# A nanobody on the helices of a CRAL-TRIO domain-containing protein

The starting design was a nanobody (VHH) of 117 residues that lay across a largely hydrophobic, helical patch of its target, touching it with all three CDRs and part of the framework. The target was a CRAL-TRIO domain-containing protein from Euteleosteomorpha, possibly a single domain of it. All structures and binding outcomes here were computed predictions, and none was measured in an experiment.

Target sequence: MSVLEPFLRVLSHGGYYGDGMNDIIVFSSCYLPANSLENYQYVMDNLFRYVVGTLELMVTENYVIVYLCAGGQKDKVPGIGWLRECYTTIDRRLRKNLKGFYVVHPTWYIKALITIIKPFISSKFSRKLQFVDSLQDLSHLIPTEHVQIPDCVRQYDQKLSR

Starting nanobody: QVQLQESGGGLVQPGGSLRLSCAASGSISRNYVMGWYRQAPGKQREPVAISLTETLGAYAEPVKGRFTISRDNAQNKVYLQMNSLKPEDTAVYYCWLLQVETLEDSWGQGTQVTVSS

Predicted structure:
């Protein structure tokens, strides 16, 4: 647990919407460990268990996932294996209550990967995936007033020139 | 069970060109994609290009317009044409393959590219 402490902010609760029926779960790339970190694989393995365990506590309630890709520059992108295990866990165990999966500020790599895999994942999961290009666009999909948006994400969004 | 072998690396002057190739062999699933990563000294490995089809690719911003990825599905090969090379392109370049049905990836051993006068 102590080795994970710097990275627990990767997952946060962004409040509720729809008369309290939907939790907003936020995953922030910019809080991930850099892939140069000593013991990186050990940290990521334990971080996976934390993320999955936290999501499982919410399996009895409806929720959406907000995946904030910005600020997680090239050194904070999880490997394919880590992402695969997250997908399979969510699809097999948690999909029933998942109402949306919003991929915000997708990087070229994440967008390419999702485009490639979309025909090969479950249609029920695939229908919930949505690319979101700005925080303003996100605010049209869910209430964002209680979402703790990292400064790195806000700075990235402001630079996009709207 | 997938083996990847890169070739085509070397020493080149700034502004020069190199063509990397990578051959895949072994038990490859029916649907797969190939791409290239690179790792400069003291830096993290980063994705450079992904071949979406034999002729269509996705690229990291620093290489757009200079690098072109292509794939020969009949031979299970991927190529990276690198033009207008800069010193900051100096890195070990790794071939990468993703088996789409299983979401399992495989890596080559890498080929060195050095851009220096």
């Amino acid at each position: 647990m102590s080795v994970l402490e710097p990275f627990l902010r990767v997952l946060s609760h962004g409040g509720y919407y729809g008369d309290g029926m939907n939790d907003i779960i936020v995953f922030s790339s910019c809080y991930l460990p850099a892939n140069s970190l000593e013991n990186y694989q050990y940290v990521m393995d334990n971080l996976f268990r934390y993320v999955v365990g936290t999501l499982e506590l919410m399996v009895t309630e409806n929720y959406v996932i907000v995946y904030l890709c910005a600020g997680g520059q090239k050194d904070k992108v999880p490997g394919i294996g880590w992402l695969r295990e997250c997908y399979t866990t969510i699809d097999r165990r948690l999909r029933k209550n998942l109402k949306g999966f919003y991929v915000v500020h997708p990087t070229w790599y994440i967008k390419a990967l999702i485009t490639i895999i979309k025909p090969f994942i479950s249609s029920k999961f695939s229908r919930k995936l949505q690319f979101v290009d700005s925080l303003q666009d996100l605010s049209h999909l869910i209430p964002t007033e209680h979402v703790q948006i990292p400064d790195c994400v806000r700075q990235y969004d402001q630079k996009l020139s709207r | 069970q997938v083996q990847l072998q890169e070739s085509g690396g070397g020493l080149v002057q700034p502004g020069g060109s190199l063509r990397l190739s990578c051959a895949a062999s072994g038990s490859i699933s029916r649907n797969y994609v190939m791409g290239w990563y690179r790792q400069a000294p003291g830096k993290q490995r980063e994705p450079v290009a992904i071949s979406l089809t034999e002729t269509l690719g996705a690229y990291a911003e620093p290489v757009k317009g200079r690098f072109t990825i292509s794939r020969d599905n009949a031979q299970n090969k991927v190529y990276l044409q690198m033009n207008s090379l800069k010193p900051e392109d100096t890195a070990v370049y790794y071939c990468w393959l993703l088996q789409v049905e299983t979401l399992e990836d495989s890596w080559g051993q890498g080929t060195q590219v050095t851009v220096s006068s």

Numbering ran sequentially along each chain, with no antibody scheme. In CDR1, Asn31 rested on target Phe120 and Val33 on target Ile116. In CDR2, Ile50 met target Trp108 and Tyr109, Leu52 met target Ile116, and Ala58 met target Trp108. In CDR3, Trp96, Val100 and Asp105 lay against target Leu113, Phe120 and Ile80 respectively, while Leu103 reached target Arg84 and Ile117.

From the framework, Tyr37 hydrogen-bonded to target Tyr109, Glu46 formed a salt bridge with target Lys74, and Pro47 and Ala60 helped cover target Trp108. Each round made its edits on the best design so far, the running best.

## CDR2 beside target Trp108 and Ile116

Applied to the starting design in round 1, p.Leu52Phe + p.Ala58Tyr was predicted to disfavor binding strongly. Binder Leu52 had touched target Ile116, and Ala58 had touched target Trp108. With aromatic rings at both positions, the nanobody could not be placed reliably. Crowding was a plausible cause, though neither ring was tested alone. The starting design was kept.

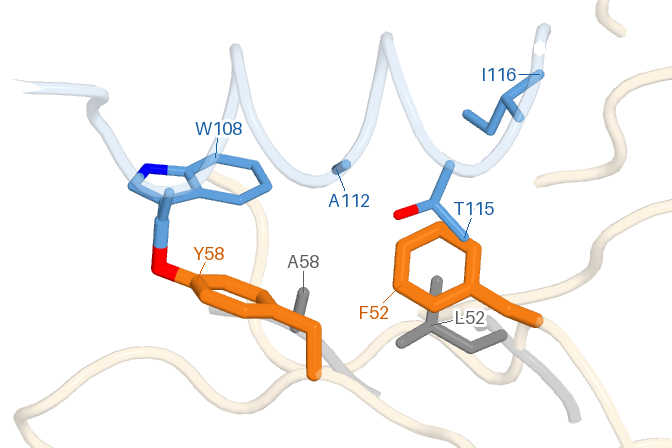
The edits p.Leu52Phe + p.Ala58Tyr, with old side chains in gray, new ones in orange, and target Trp108, Ala112, Thr115 and Ile116 in blue. These views use one predicted model apiece and draw its polar contacts as dashes; a bond that most other predictions lack is treated as absent in the text.

## CDR3 near target Phe120 and Arg84

In round 2, the p.Val100Ile variant was predicted to bind worse than the running best. Binder Ile100 still lay on target Phe120, as valine had, but binder Leu103 lost its contact with target Ile117. The extra carbon may have nudged the loop, so that the cost appeared at a nearby residue. The edit was dropped.

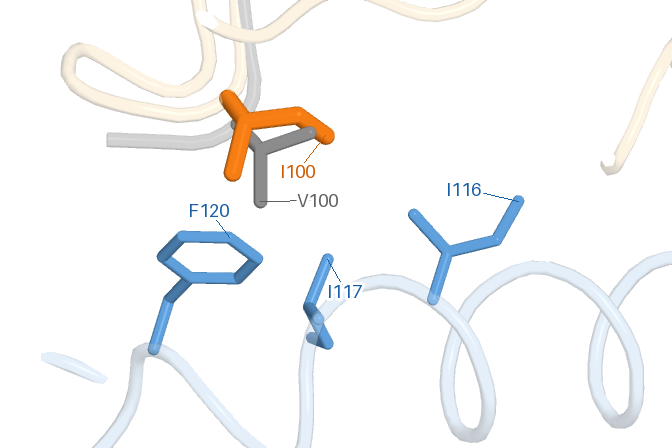
The edit p.Val100Ile beside target Ile116, Ile117 and Phe120.

With p.Leu103Tyr in round 3, predicted affinity went far down. Binder Leu103 had packed against target Arg84 and Ile117 while its backbone hydrogen-bonded to that arginine. The tyrosine variant had no dependable placement, which suggested that a long, rigid ring with a polar tip fitted this spot poorly. Leucine stayed.

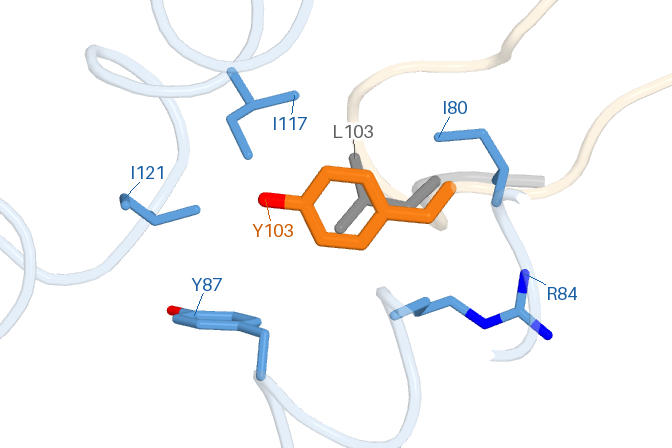
The p.Leu103Tyr variant laid onto the earlier pose, near target Arg84, Tyr87 and Ile117.

The short version for p.Tyr59Phe + p.Glu104Pro in round 4: much worse predicted binding. Binder Tyr59 had only grazed target Trp108, as Glu104 had target Arg84, so the contacts did not explain why the pose became uncertain. Proline restricts the backbone and might have bent CDR3, but the lost tyrosine hydroxyl could also have mattered. Neither edit was kept.

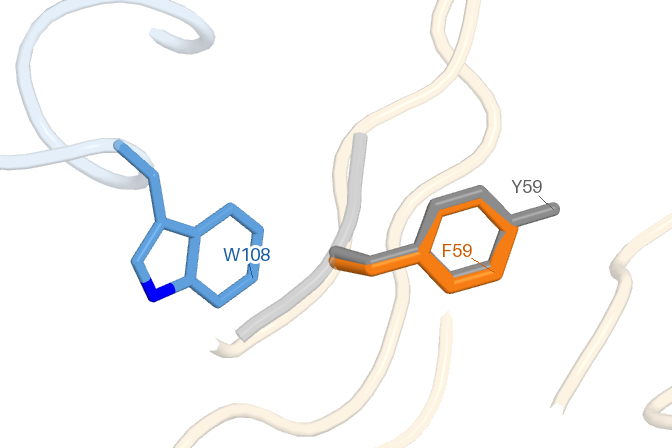
The edit p.Tyr59Phe laid onto the earlier pose, next to target Trp108.

Applied to the running best in round 5, p.Glu104Tyr was predicted to favor binding. Where the binder's glutamate had scarcely reached target Arg84, tyrosine packed against it. An aromatic face can lie along arginine's flat, positively charged end, and this probably offered more than an opposite charge that made little contact. The Tyr104 design became the running best.

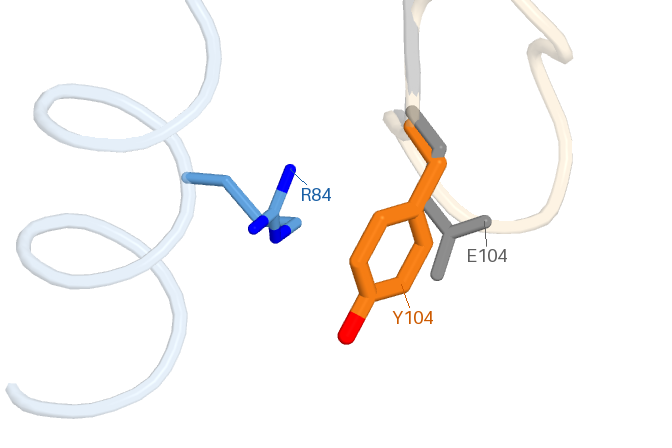
The edit p.Glu104Tyr beside target Arg84.

In round 6, the p.Leu98Ile + p.Tyr104Asp variant was expected to bind far worse. Binder Leu98 had only brushed target Ile80, Leu113 and Ile117, while Tyr104 had rested on target Arg84. No trustworthy complex emerged. Losing the ring probably hurt, and isoleucine's branch near the backbone may also have disturbed the loop. Both edits were discarded.

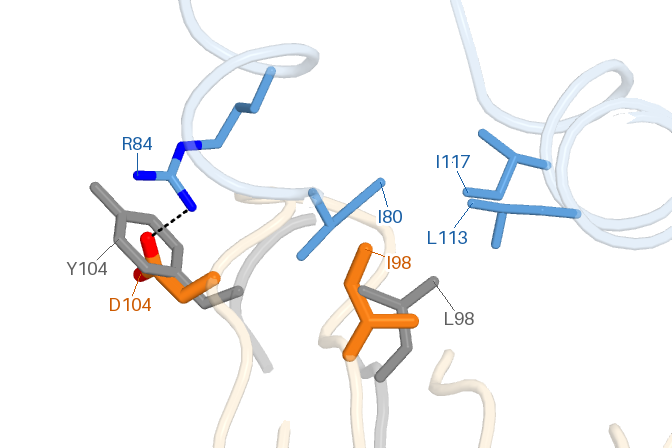
The edits p.Leu98Ile + p.Tyr104Asp with target Ile80, Arg84, Leu113 and Ile117.

## The three CDRs across the hydrophobic face

With p.Trp96Ile + p.Leu103Glu in round 7, computed affinity fell steeply. In the running best, binder Trp96 lay on target Ile80, and Leu103 kept its contacts with target Arg84 and Ile117. The variant's position was unresolved. Glutamate might have seemed a partner for the arginine, but it would also have brought charge beside an isoleucine, while the other edit removed a broad ring. Either could have been responsible, and the running best stood.

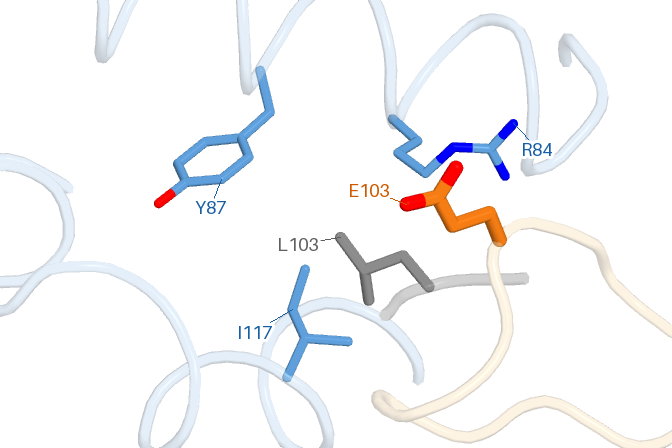
The edit p.Leu103Glu laid onto the earlier pose, with target Arg84, Tyr87 and Ile117.

The short version for p.Ile50Lys + p.Leu103Val in round 8: far weaker modelled binding. Binder Ile50 had sat against target Trp108 and Tyr109, and Leu103 against target Arg84 and Ile117. Afterwards no contacts could be assigned with confidence. Lysine may have been costly to bury, and valine may have been too short to replace leucine. The pair was set aside.

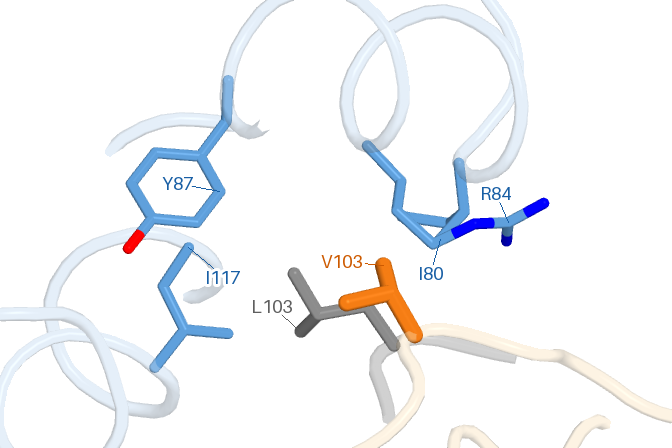
The edit p.Leu103Val laid onto the earlier pose, among target Ile80, Arg84, Tyr87 and Ile117.

Applied to the running best in round 9, p.Val33Asp was predicted to disfavor binding heavily. Binder Val33 had made a nonpolar contact with target Ile116, and this edit alone left the nanobody without a convincing pose. A carboxylate there would presumably have shed water without gaining a polar partner. Valine was retained.

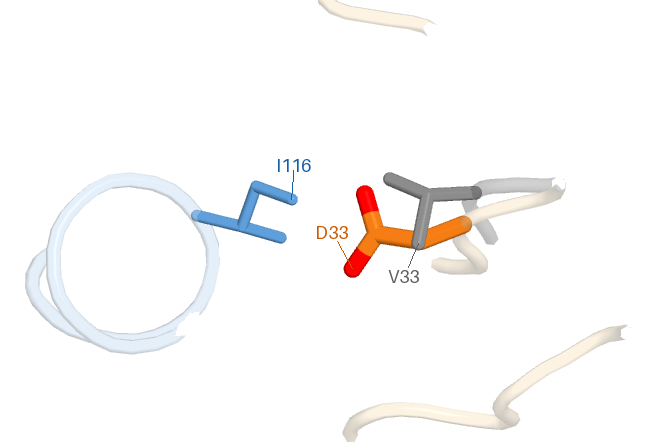
The p.Val33Asp variant laid onto the earlier pose, beside target Ile116.

In round 10, the p.Trp96Phe + p.Tyr104Glu variant was predicted to bind much worse. Binder Trp96 had covered target Ile80 and Tyr104 had covered target Arg84, but the variant found no clear placement. Restoring glutamate undid the edit of round 5. Because the starting design had formed an interface with Glu104, the smaller ring at position 96 probably contributed too. Neither edit was carried forward.

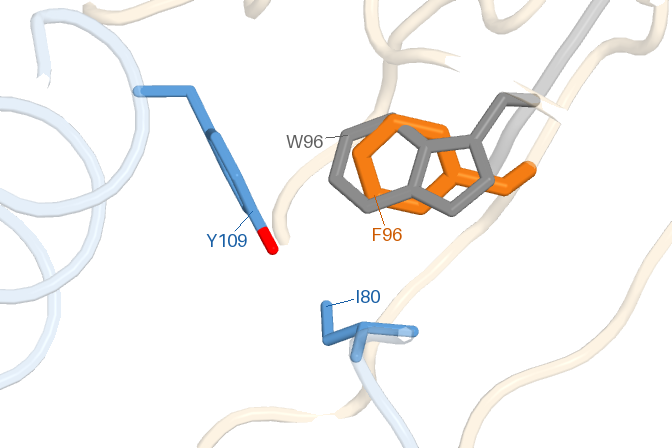
The edit p.Trp96Phe near target Ile80 and Tyr109.

With p.Ile50Val + p.Leu103Val in round 11, expected affinity dropped sharply. Each edit removed just one carbon, the first from the binder's contact with target Trp108 and Tyr109, the second from its contact with target Arg84 and Ile117. The pose still became unreliable, suggesting that reach and shape mattered at one or both sites even when the chemistry stayed nonpolar. Val103 was shared with round 8 but was not isolated in either. The running best was unchanged.

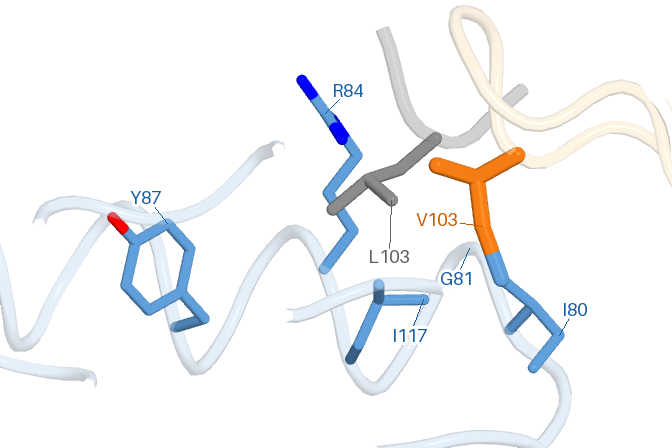
The edit p.Leu103Val with target Ile80, Arg84, Tyr87 and Ile117.

The short version for p.Tyr59Gln + p.Asp105Asn in round 12: much poorer predicted binding. Binder Tyr59 had hardly met target Trp108, and Asp105 had leaned on target Ile80. These contacts gave no clear reason for the variant's ill-defined pose, although either residue might have supported the nanobody's own loop shape. Both edits were dropped.

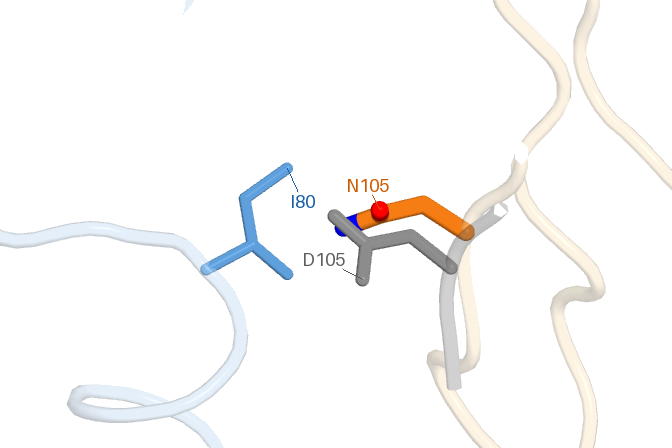
The edit p.Asp105Asn beside target Ile80.

## Around target Ile116, Ile117 and Phe120

Applied to the running best in round 13, p.Val33Ser + p.Val100Ala was predicted to favor binding. Binder Ser33 kept the contact with target Ile116. Binder Val100 had by then been touching target Ile116, Ile117 and Phe120, whereas alanine touched only Phe120. Elsewhere, binder Ile50 and Leu52 both reached target Ala112, and binder Glu101 reached target Phe120, while binder Glu46 stopped packing against target Lys74.

The smaller side chains may have let neighboring residues settle closer to the helix, though the credit could not be divided between the edits. Both joined Tyr104 in the running best.

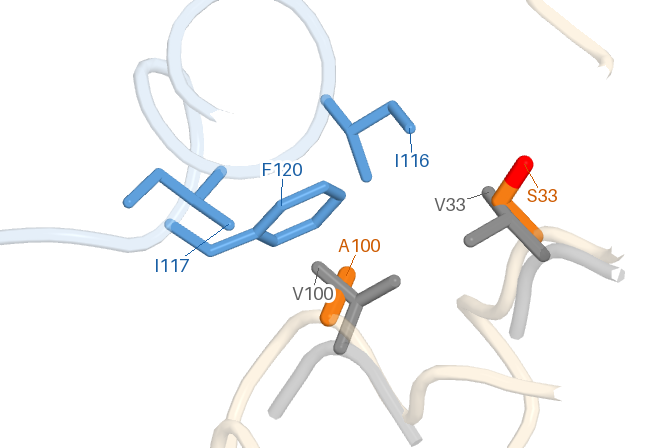
The edits p.Val33Ser + p.Val100Ala with target Ile116, Ile117 and Phe120.

In round 14, the p.Gln99Asn + p.Leu103Ile variant was expected to bind better. Binder position 99 made no consistent target contact before or after. Ile103 preserved the backbone hydrogen bond to target Arg84 and the packing against Arg84 and Ile117, and it added target Tyr87. Moving the branch while keeping leucine's size seemed the likelier source of the gain, but an indirect effect of Asn99 remained possible. Both edits were carried forward.

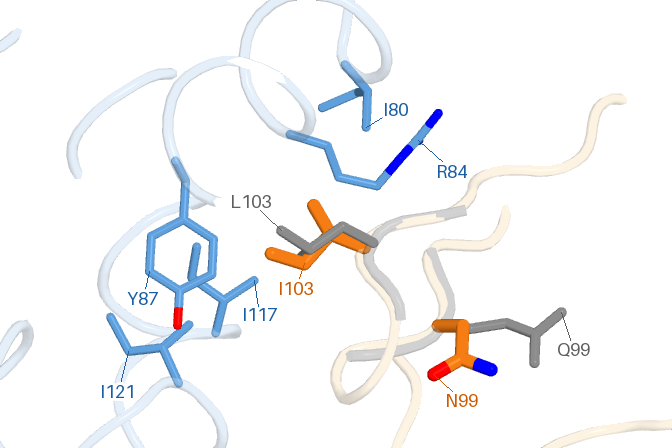
The edits p.Gln99Asn + p.Leu103Ile with target Ile80, Arg84, Tyr87, Ile117 and Ile121.

With p.Ala58Arg + p.Ala100Trp in round 15, modelled affinity went far down. The binder's two alanines had sat against target rings, Ala58 on Trp108 and Ala100 on Phe120. Their bulky replacements yielded no credible arrangement. Lack of room would agree with rounds 1 and 2, although the two effects were not separated. The alanines stayed.

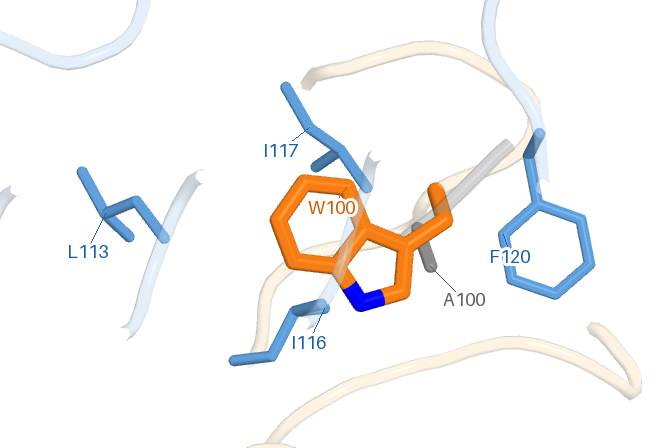
The edit p.Ala100Trp laid onto the earlier pose, near target Leu113, Ile116, Ile117 and Phe120.

The short version for p.Ser33Asp in round 16: far worse predicted binding. Binder Ser33 had rested on target Ile116, and aspartate again left the pose in doubt, as in round 9. Since both nonpolar valine and polar serine had been accommodated, the likely problem was a full negative charge against the isoleucine. Serine was kept.

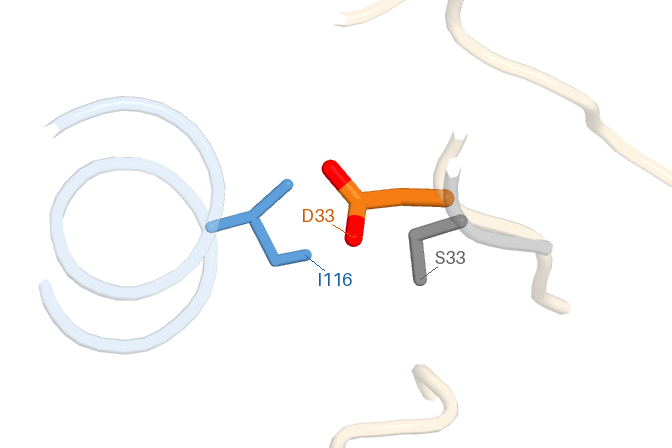
The p.Ser33Asp variant laid onto the earlier pose, next to target Ile116.

## The interface as a whole

The overall best design came from round 14 and carried p.Val33Ser + p.Gln99Asn + p.Val100Ala + p.Leu103Ile + p.Glu104Tyr. It was predicted to bind far better than the start, and its interface was modelled with confidence.

Final nanobody: QVQLQESGGGLVQPGGSLRLSCAASGSISRNYSMGWYRQAPGKQREPVAISLTETLGAYAEPVKGRFTISRDNAQNKVYLQMNSLKPEDTAVYYCWLLNAETIYDSWGQGTQVTVSS

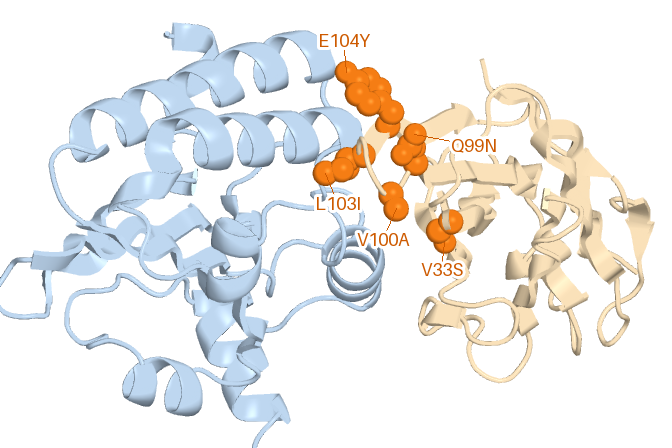
The whole final complex, with the target in pale blue, the binder in pale orange, and side chains that differ from the start as orange spheres.

Around target Arg84, the predictions favored tyrosine at binder position 104, the only gain traced to a single edit. Beside it they favored a medium aliphatic residue at 103, with isoleucine reaching target Tyr87 and Ile117 while its backbone held the arginine. Facing target Ile116 and Phe120, they favored small, uncharged side chains at binder positions 33 and 100, with serine and alanine the best pair tried.

The favored design also kept binder Trp96 against target Ile80 and Leu113, Asp105 against target Ile80, and the nonpolar Ile50, Leu52 and Ala58 along the helix from target Trp108 to Ile116. These positions were changed only in paired edits, so their individual needs were less certain. The framework's hydrogen bond from Tyr37 to target Tyr109 and salt bridge from Glu46 to target Lys74 were present in the final model but never tested.

The clearest things to avoid in the binder, according to the predictions, were aspartate at 33, tyrosine at 103 and added bulk at 100. Paired edits also cautioned against large residues at 52 and 58, lysine or valine at 50, smaller residues at 96, valine or glutamate at 103, and proline or an acid at 104.